# Mutational analysis of a minibinder designed against an Actinomycetes cupin

The target was a quercetin dioxygenase-like cupin family protein from Actinomycetes.

Target sequence: MRYTYEPQTEDSYKPEYGVRIRRFTELLAKTGPANTKLGSAVSYIQPGESVQEHQHPVTELLFLINGKARVRVEDTVQEMSEGDVIVIEGDQVHQVSNAGDEPIRFFSFWWSEPEK

Starting minibinder, 86 residues: SKIRRKIKQLAELAADINEFAAETGGPNEQGAQIALNIGFKFLLAYAQNGEESIDEEELEEAIDMLEEMLEKMESGDFNADDFNLN

Predicted structure:
């Protein structure tokens, strides 16, 4: 089922959306312009696991480092192999699943599109 | 293709550096910031404009830099001043 994690004060990998996630958003905030809203994380997804289905207004880039994955965006399913990238525009329901037999990692970034 | 393989290599290095820095903390976190910015630059370009938009020499230089960074972190010799961009 879920993996167990040992959080330290705040920065260990945490169970989010049913998988293990390490967020790097604070590091990016320190290095970018004050008005840049770039987030980033690595997600570890075990065989048989899926990221909890969700949506958000930000655009998200997901790069599959290894293995095989399945990404559903609304009613469309996209199969992914390692080295593939998908960019999901905001306000679309999506779910990422491990489609293989080994743990996989997704390296992701998200941001808000400029108005207009 | 060569660029697709190198993009995967770059992404893997950037992710490994960030995970290593998360476990070790301290000065390695500055290296992680550098690696995140480099990773984002190339992955976004790859996603938006395809592999044809990627300068292979620039990509190889980035890979070499991240490889050296990780080696220095793992050996305890990391110094962020050695890896500053302009």
């Amino acid at each position: 089922m879920r993996y167990t994690y040992e959080p330290q004060t705040e920065d260990s990998y945490k169970p989010e959306y049913g998988v293990r996630i390490r967020r790097f958003t604070e590091l990016l905030a320190k290095t970018g312009p004050a008005n840049t809203k770039l987030g980033s994380a690595v997600s570890y997804i075990q065989p048989g696991e899926s990221v909890q289905e969700h949506q958000h207004p930000v655009t998200e880039l997901l790069f599959l480092i290894n293995g095989k994955a399945r990404v559903r965006v609304e009613d469309t399913v996209q199969e992914m192999s390692e080295g593939d990238v998908i960019v999901i525009e905001g306000d679309q329901v999506h779910q990422v699943s491990n489609a293989g037999d080994e743990p996989i990692r997704f390296f992701s970034f998200w941001w808000s599109e400029p108005e207009k | 293709s060569k660029i697709r393989r190198k993009i995967k290599q770059l992404a893997e290095l950037a992710a490994d550096i960030n995970e290593f820095a998360a476990e070790t903390g301290g000065p390695n976190e500055q290296g992680a910031q550098i690696a995140l910015n480099i990773g984002f630059k190339f992955l976004l370009a790859y996603a938006q404009n395809g592999e044809e938009s990627i300068d292979e020499e620039e990509l190889e230089e980035a890979i070499d830099m991240l490889e050296e960074m990780l080696e220095k972190m793992e050996s305890g010799d990391f110094n962020a001043d050695d890896f500053n961009l302009n």

All complexes described here were modeled, and every outcome is a prediction drawn from those models rather than a measurement.

## Round 1. D16S/F40L

In the starting design, D16 on binder helix 1 formed a salt bridge with target R105, and F40 on helix 2 lay against target L38, F109 and W111. D16S/F40L was computed to be strongly unfavorable, so the starting sequence remained the working design. No reliable bound arrangement emerged. Loss of the charge pair, loss of the aromatic ring or both could have been responsible.

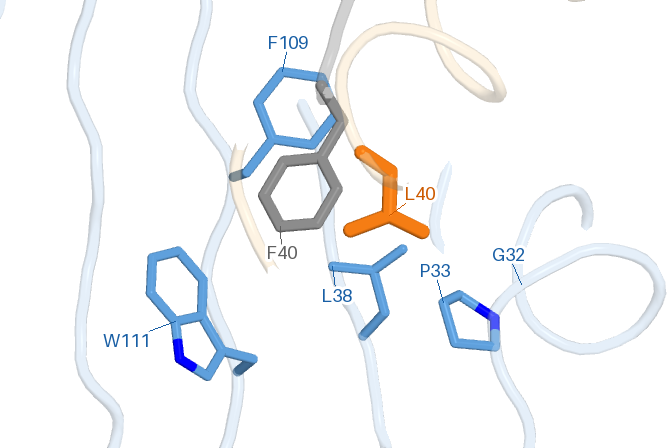
Binder mutation F40L, with the old side chain in gray, the new one in orange and target residues, including L38, F109 and W111, in blue. Here and below, any dashes link polar atoms that lie close in one sampled model; some don't hold up in repeat predictions, and the text doesn't count them.

## Round 2. A11F/A22W/N37T

Binder A11 contacted target F63, binder A22 contacted target R22, and binder N37 only grazed target L28. With A11F/A22W/N37T, predicted binding was greatly reduced, and the binder could not be placed with confidence. Large rings may not have fitted where alanine methyl groups had met the target, although the mutations were not examined separately.

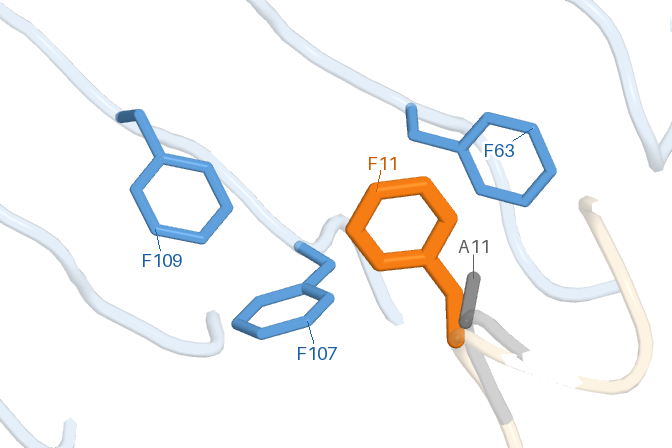
A11F near target F63, F107 and F109, with the variant superimposed on the earlier design's pose.

## Round 3. F40I

F40I changed only the binder phenylalanine that rested on target L38, F109 and W111. By the model, the variant was far less likely to bind, and it yielded no dependable complex. Isoleucine is hydrophobic but shorter and branched near the backbone, which suggests that this partly aromatic patch depended on the reach and flat face of the phenyl ring.

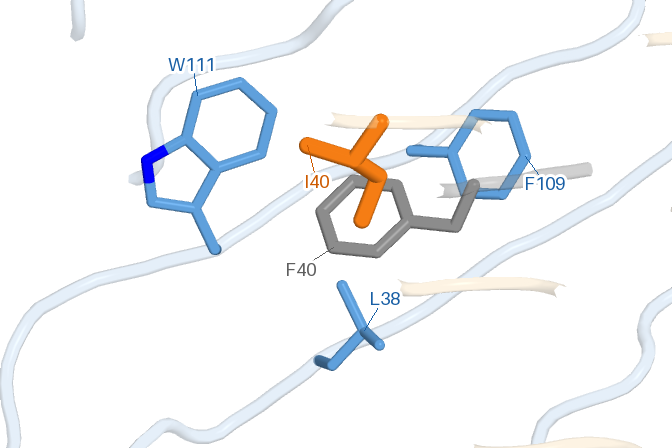
F40I beside target L38, F109 and W111.

## Round 4. E12W

E12W replaced a glutamate on binder helix 1 that leaned against target I65. The mutation was predicted to be very harmful, leaving the binding mode unresolved. A hydrophobic neighbor does not guarantee room for a large hydrophobic residue: the indole may have been too bulky, or the negative charge may have been useful near target R105.

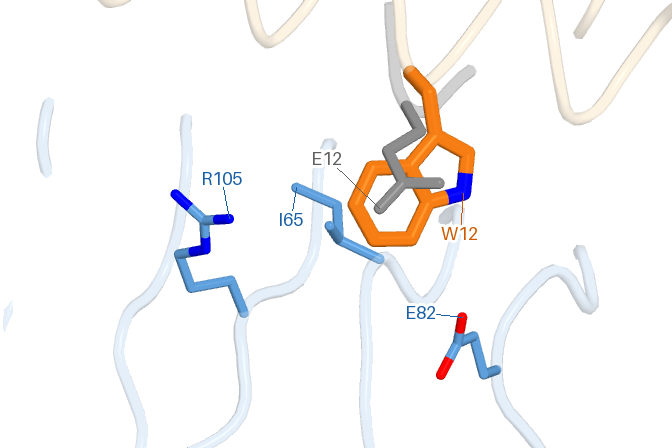
E12W with target I65, E82 and R105.

## Round 5. R4G/N18D/E19R

R4G/N18D/E19R altered polar residues along binder helix 1. R4 had formed a salt bridge with target D84, N18 had touched target F24, and E19 had hydrogen-bonded to target Y13 and paired with target R105. The variant underperformed severely in silico, with no trustworthy placement on the target. Both salt bridges were presumably forfeited, and the new arginine may have been repelled by target R105, but the individual effects could not be separated here.

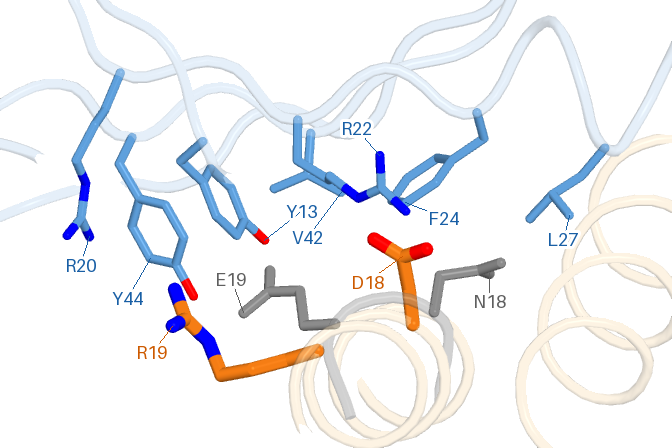
E19R and N18D overlaid on the earlier design's pose, near target Y13, R22, F24 and Y44.

## Round 6. K8L

Binder K8, which lay alongside target E82, was the sole residue changed in K8L. Predicted binding was sharply reduced, and no convincing complex was obtained. Leucine retains hydrocarbon surface but lacks the amine, so a positive charge near this acidic target residue probably mattered, even though no salt bridge had been modeled between them.

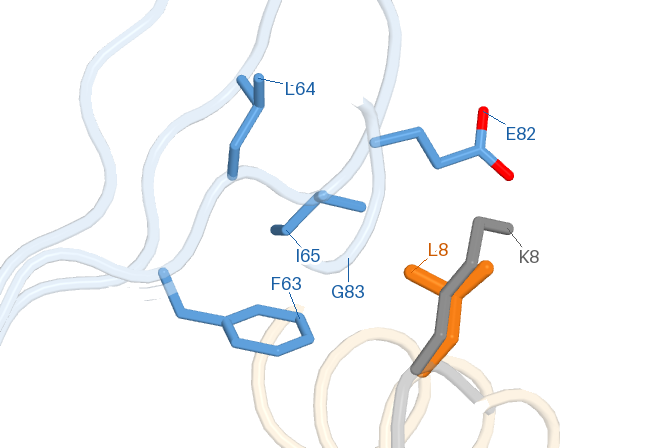
K8L next to target F63, I65, E82 and G83.

## Round 7. Q9R/E23D/E74K

Q9R/E23D/E74K affected Q9 and E23 on binder helix 1 and E74 on helix 3, none of which made persistent contact with the target. The combination was computed to be favorable and became the working design. Binder D23 formed a salt bridge with target R22, while R9 and K74 still had no stable partners on the target. The shorter acid may have positioned its carboxylate better, though the accompanying rise in positive charge could also have contributed.

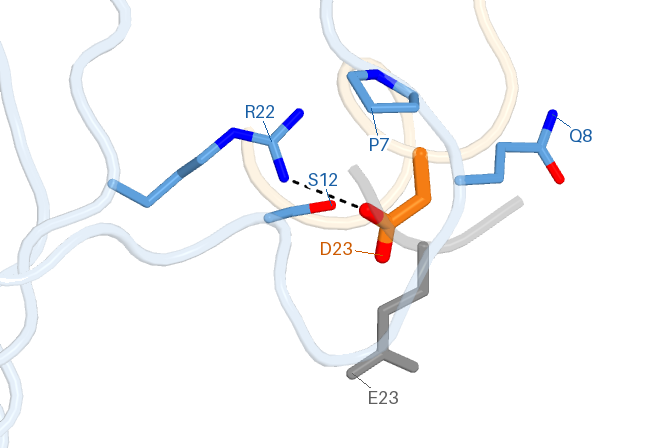
E23D with target P7, Q8, S12 and R22.

## Round 8. N18D

N18D, now made alone, put an acid in place of the binder amide that touched target F24. It was predicted to be highly harmful and was not retained. The model gave no credible bound orientation. Since the two side chains are nearly the same size, the likely cost was that of removing water from a charge held against a nonpolar ring. This mutation might have sufficed to cause the loss in round 5.

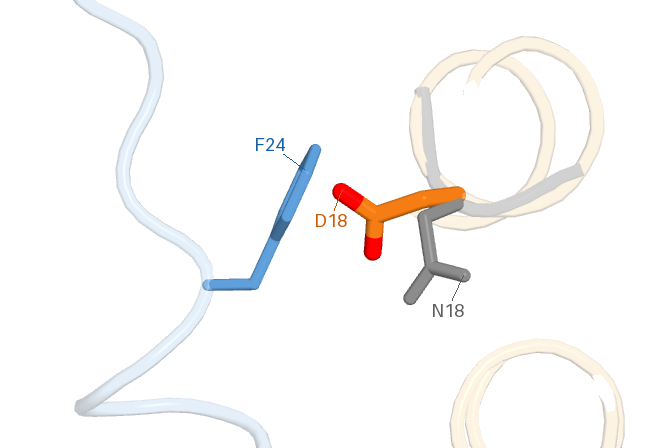
N18D beside target F24, with the variant placed on the earlier design's pose.

## Round 9. E29V

On binder helix 2, E29V replaced a glutamate that contacted target L27. This variant outperformed the working design in silico and took its place. V29 kept the contact with L27, and a small nonpolar side chain plausibly suited that leucine better than a charged one. Elsewhere, binder K8 gained a salt bridge with target E82, while binder E19 lost its hydrogen bond to target Y13 and gained a backbone hydrogen bond with target R22.

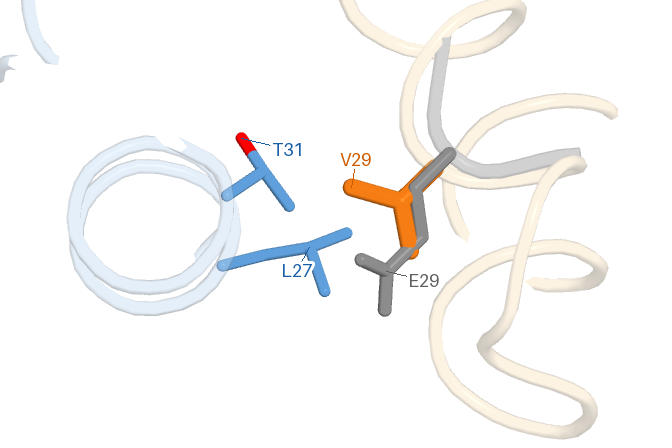
E29V near target L27 and T31.

## Round 10. A14I

A14I enlarged a binder alanine that faced target F107. The mutation was computed to be unfavorable and was dropped. I14 still met only F107. Binder E19 regained target Y13 and binder D23 reached target Q8, but binder L36 lost contact with target S40. The branched side chain may have shifted the seating of the helices, although the contacts did not clearly explain the decline.

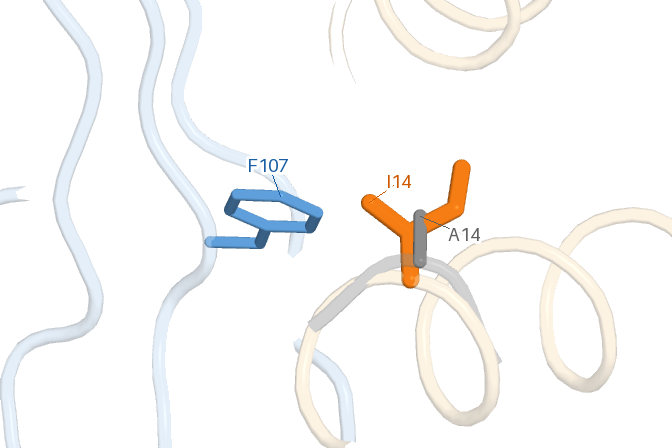
A14I against target F107, with the old binder superimposed on the new pose.

## Round 11. E19Y/Q33M

Before E19Y/Q33M, binder E19 had a salt bridge with target R105, a hydrogen bond to Y44, a backbone hydrogen bond with R22 and contact with the F24 and Y44 rings. Binder Q33 merely brushed target L28 and T31. The variant was much less likely to bind, by the model, and its position on the target was uncertain. Removing the carboxylate from its polar partners was a plausible cause, though an effect of Q33M was not excluded.

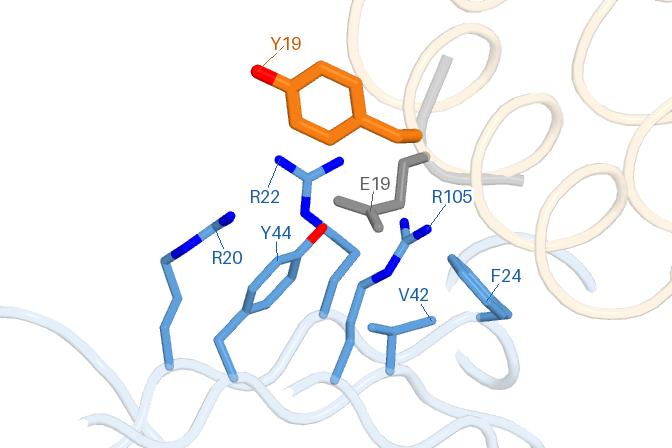
E19Y overlaid on the earlier design's pose, among target R22, F24, Y44 and R105.

## Round 12. A11S/E19L/A22R

A11S/E19L/A22R changed the binder alanine against target F63, the glutamate paired with target R105 and the alanine lightly touching target R22. Predicted binding was reduced by a wide margin, with no well-defined complex. Losing an acid and adding a base near the target arginines may have been costly, as may placing a hydroxyl against F63.

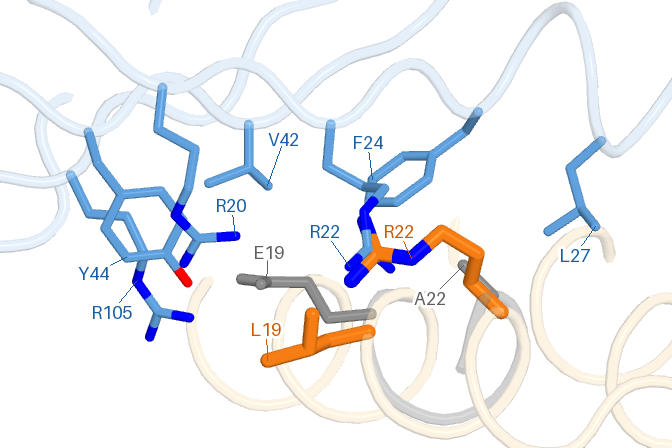
E19L and A22R on the earlier design's pose, with target R22, F24, Y44 and R105.

## Round 13. L36N

L36N introduced an amide where binder L36 contacted target F24, L28, S40, F107 and F109. It was predicted to be harmless but offered no clear gain, so the working design kept leucine. N36 retained contact with target L28 and F109 and hydrogen-bonded to S40, with some rearrangement around binder E19 and A22. The new bond may have offset the lost hydrophobic contacts, as can happen when a polar side chain finds a partner within a nonpolar patch.

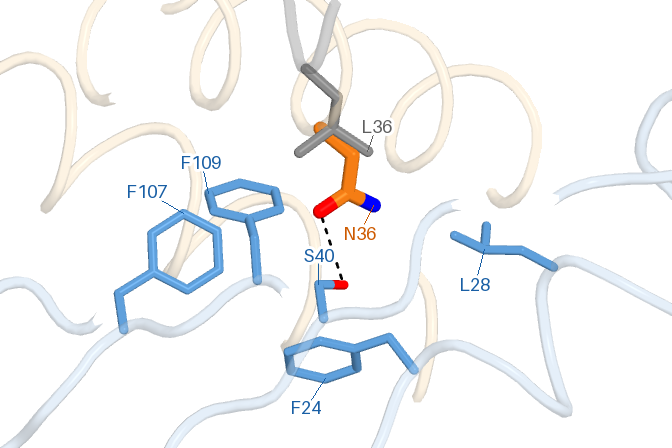
L36N among target F24, L28, S40, F107 and F109.

## Round 14. N18H/V29E/N37Y

Binder N18 touched target F24, binder V29 touched target L27, and binder N37 had marginal contact with target L38. N18H/V29E/N37Y underperformed markedly in silico. H18 stayed on F24, E29 scarcely reached L27, and Y37 spread over target L28, G32, P33 and L38, while binder Y46 lost target F63. Reversing round 9 probably contributed, and the added tyrosine contacts were not enough to rescue the combination.

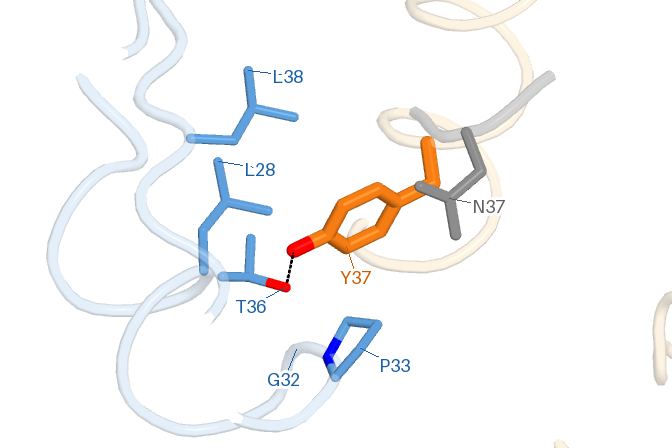
N37Y with target L28, G32, P33 and L38.

## Round 15. E19F/A22Y/F40W

E19F/A22Y/F40W replaced the binder acid paired with target R105, the alanine bordering target R22 and the ring resting on target L38, F109 and W111. These mutations were computed to be very unfavorable together, and no reliable interface could be described. The missing carboxylate and crowding by the larger rings were both possible causes.

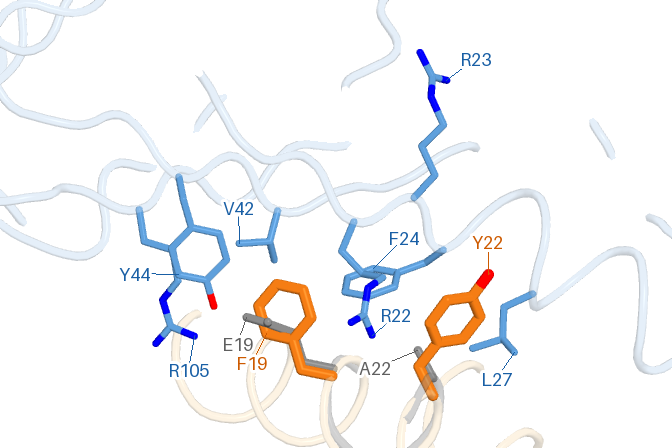
E19F and A22Y superimposed on the earlier design's pose, near target R22, F24, Y44 and R105.

## Round 16. A15L/N18I

A15L/N18I altered residues about one turn apart on binder helix 1, where A15 contacted target F107 and N18 contacted target F24. Predicted binding was improved, and the variant became the working design. L15 reached target F24, V42, I65 and F107, and I18 lay against F24 and F107.

Binder E19 gained a hydrogen bond to target Y13 and exchanged its backbone hydrogen bond with target R22 for a salt bridge, while binder L36 picked up target L38. Binder A14 lost contact with target F107, and binder D16 lost its salt bridge with target R105. Fuller coverage of the hydrophobic surface probably outweighed these losses, although neither mutation could be credited alone.

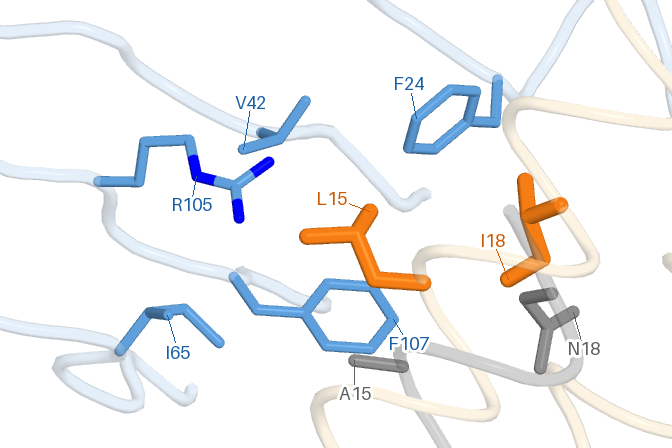
A15L and N18I with target F24, V42, I65, R105 and F107.

## Round 17. D81K

D81K reversed the charge of a binder loop residue that had no lasting contact with the target. Predicted binding was essentially unchanged, and the mutation was not carried forward. K81 likewise stayed clear of the interface, which probably explained the lack of effect.

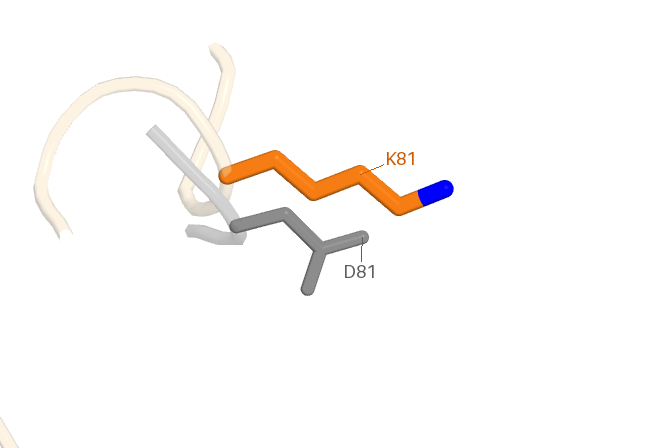
D81K, with no target residue near enough to be drawn.

## Final design and predicted preferences of the target

The best design was that of round 16, carrying Q9R/A15L/N18I/E23D/E29V/E74K. It far outperformed the starting design in silico, and its interface was modeled with confidence.

Final sequence: SKIRRKIKRLAELALDIIEFAADTGGPNVQGAQIALNIGFKFLLAYAQNGEESIDEEELEEAIDMLEEMLEKMKSGDFNADDFNLN

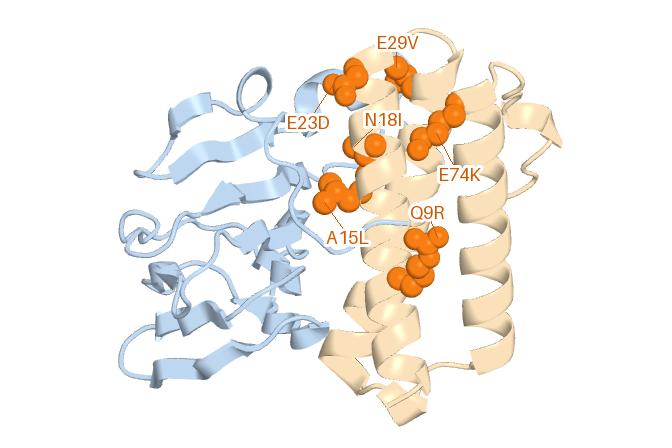
The final complex, with the target in pale blue, the binder in pale orange and side chains that differ from the start as orange spheres.

The predictions favored a binder with two helices covering the target's hydrophobic strands and neighboring helical residues. On binder helix 1, this meant the aliphatic pair L15 and I18 over target F24 and F107. On helix 2, it meant nonpolar V29 against target L27 and phenylalanine at position 40 against target L38, F109 and W111. Position 36 accepted leucine or a hydrogen-bonding asparagine. Binder I7, L43, L44, Y46 and A47 covered the surface around target L61, F63 and V85 but were never varied.

Around this core, the models favored complementary charges: acids at binder positions 19 and 23 facing the target arginines R22 and R105, and bases at positions 4 and 8 facing target D84 and E82. Of these, only position 8 was examined alone.

Single mutations argued against aspartate at binder position 18, tryptophan at 12, leucine at 8 and isoleucine at 14 or 40. With less certainty, because the evidence came from combined mutations, the predictions also favored keeping alanine at positions 11 and 22 and avoiding any replacement of E19.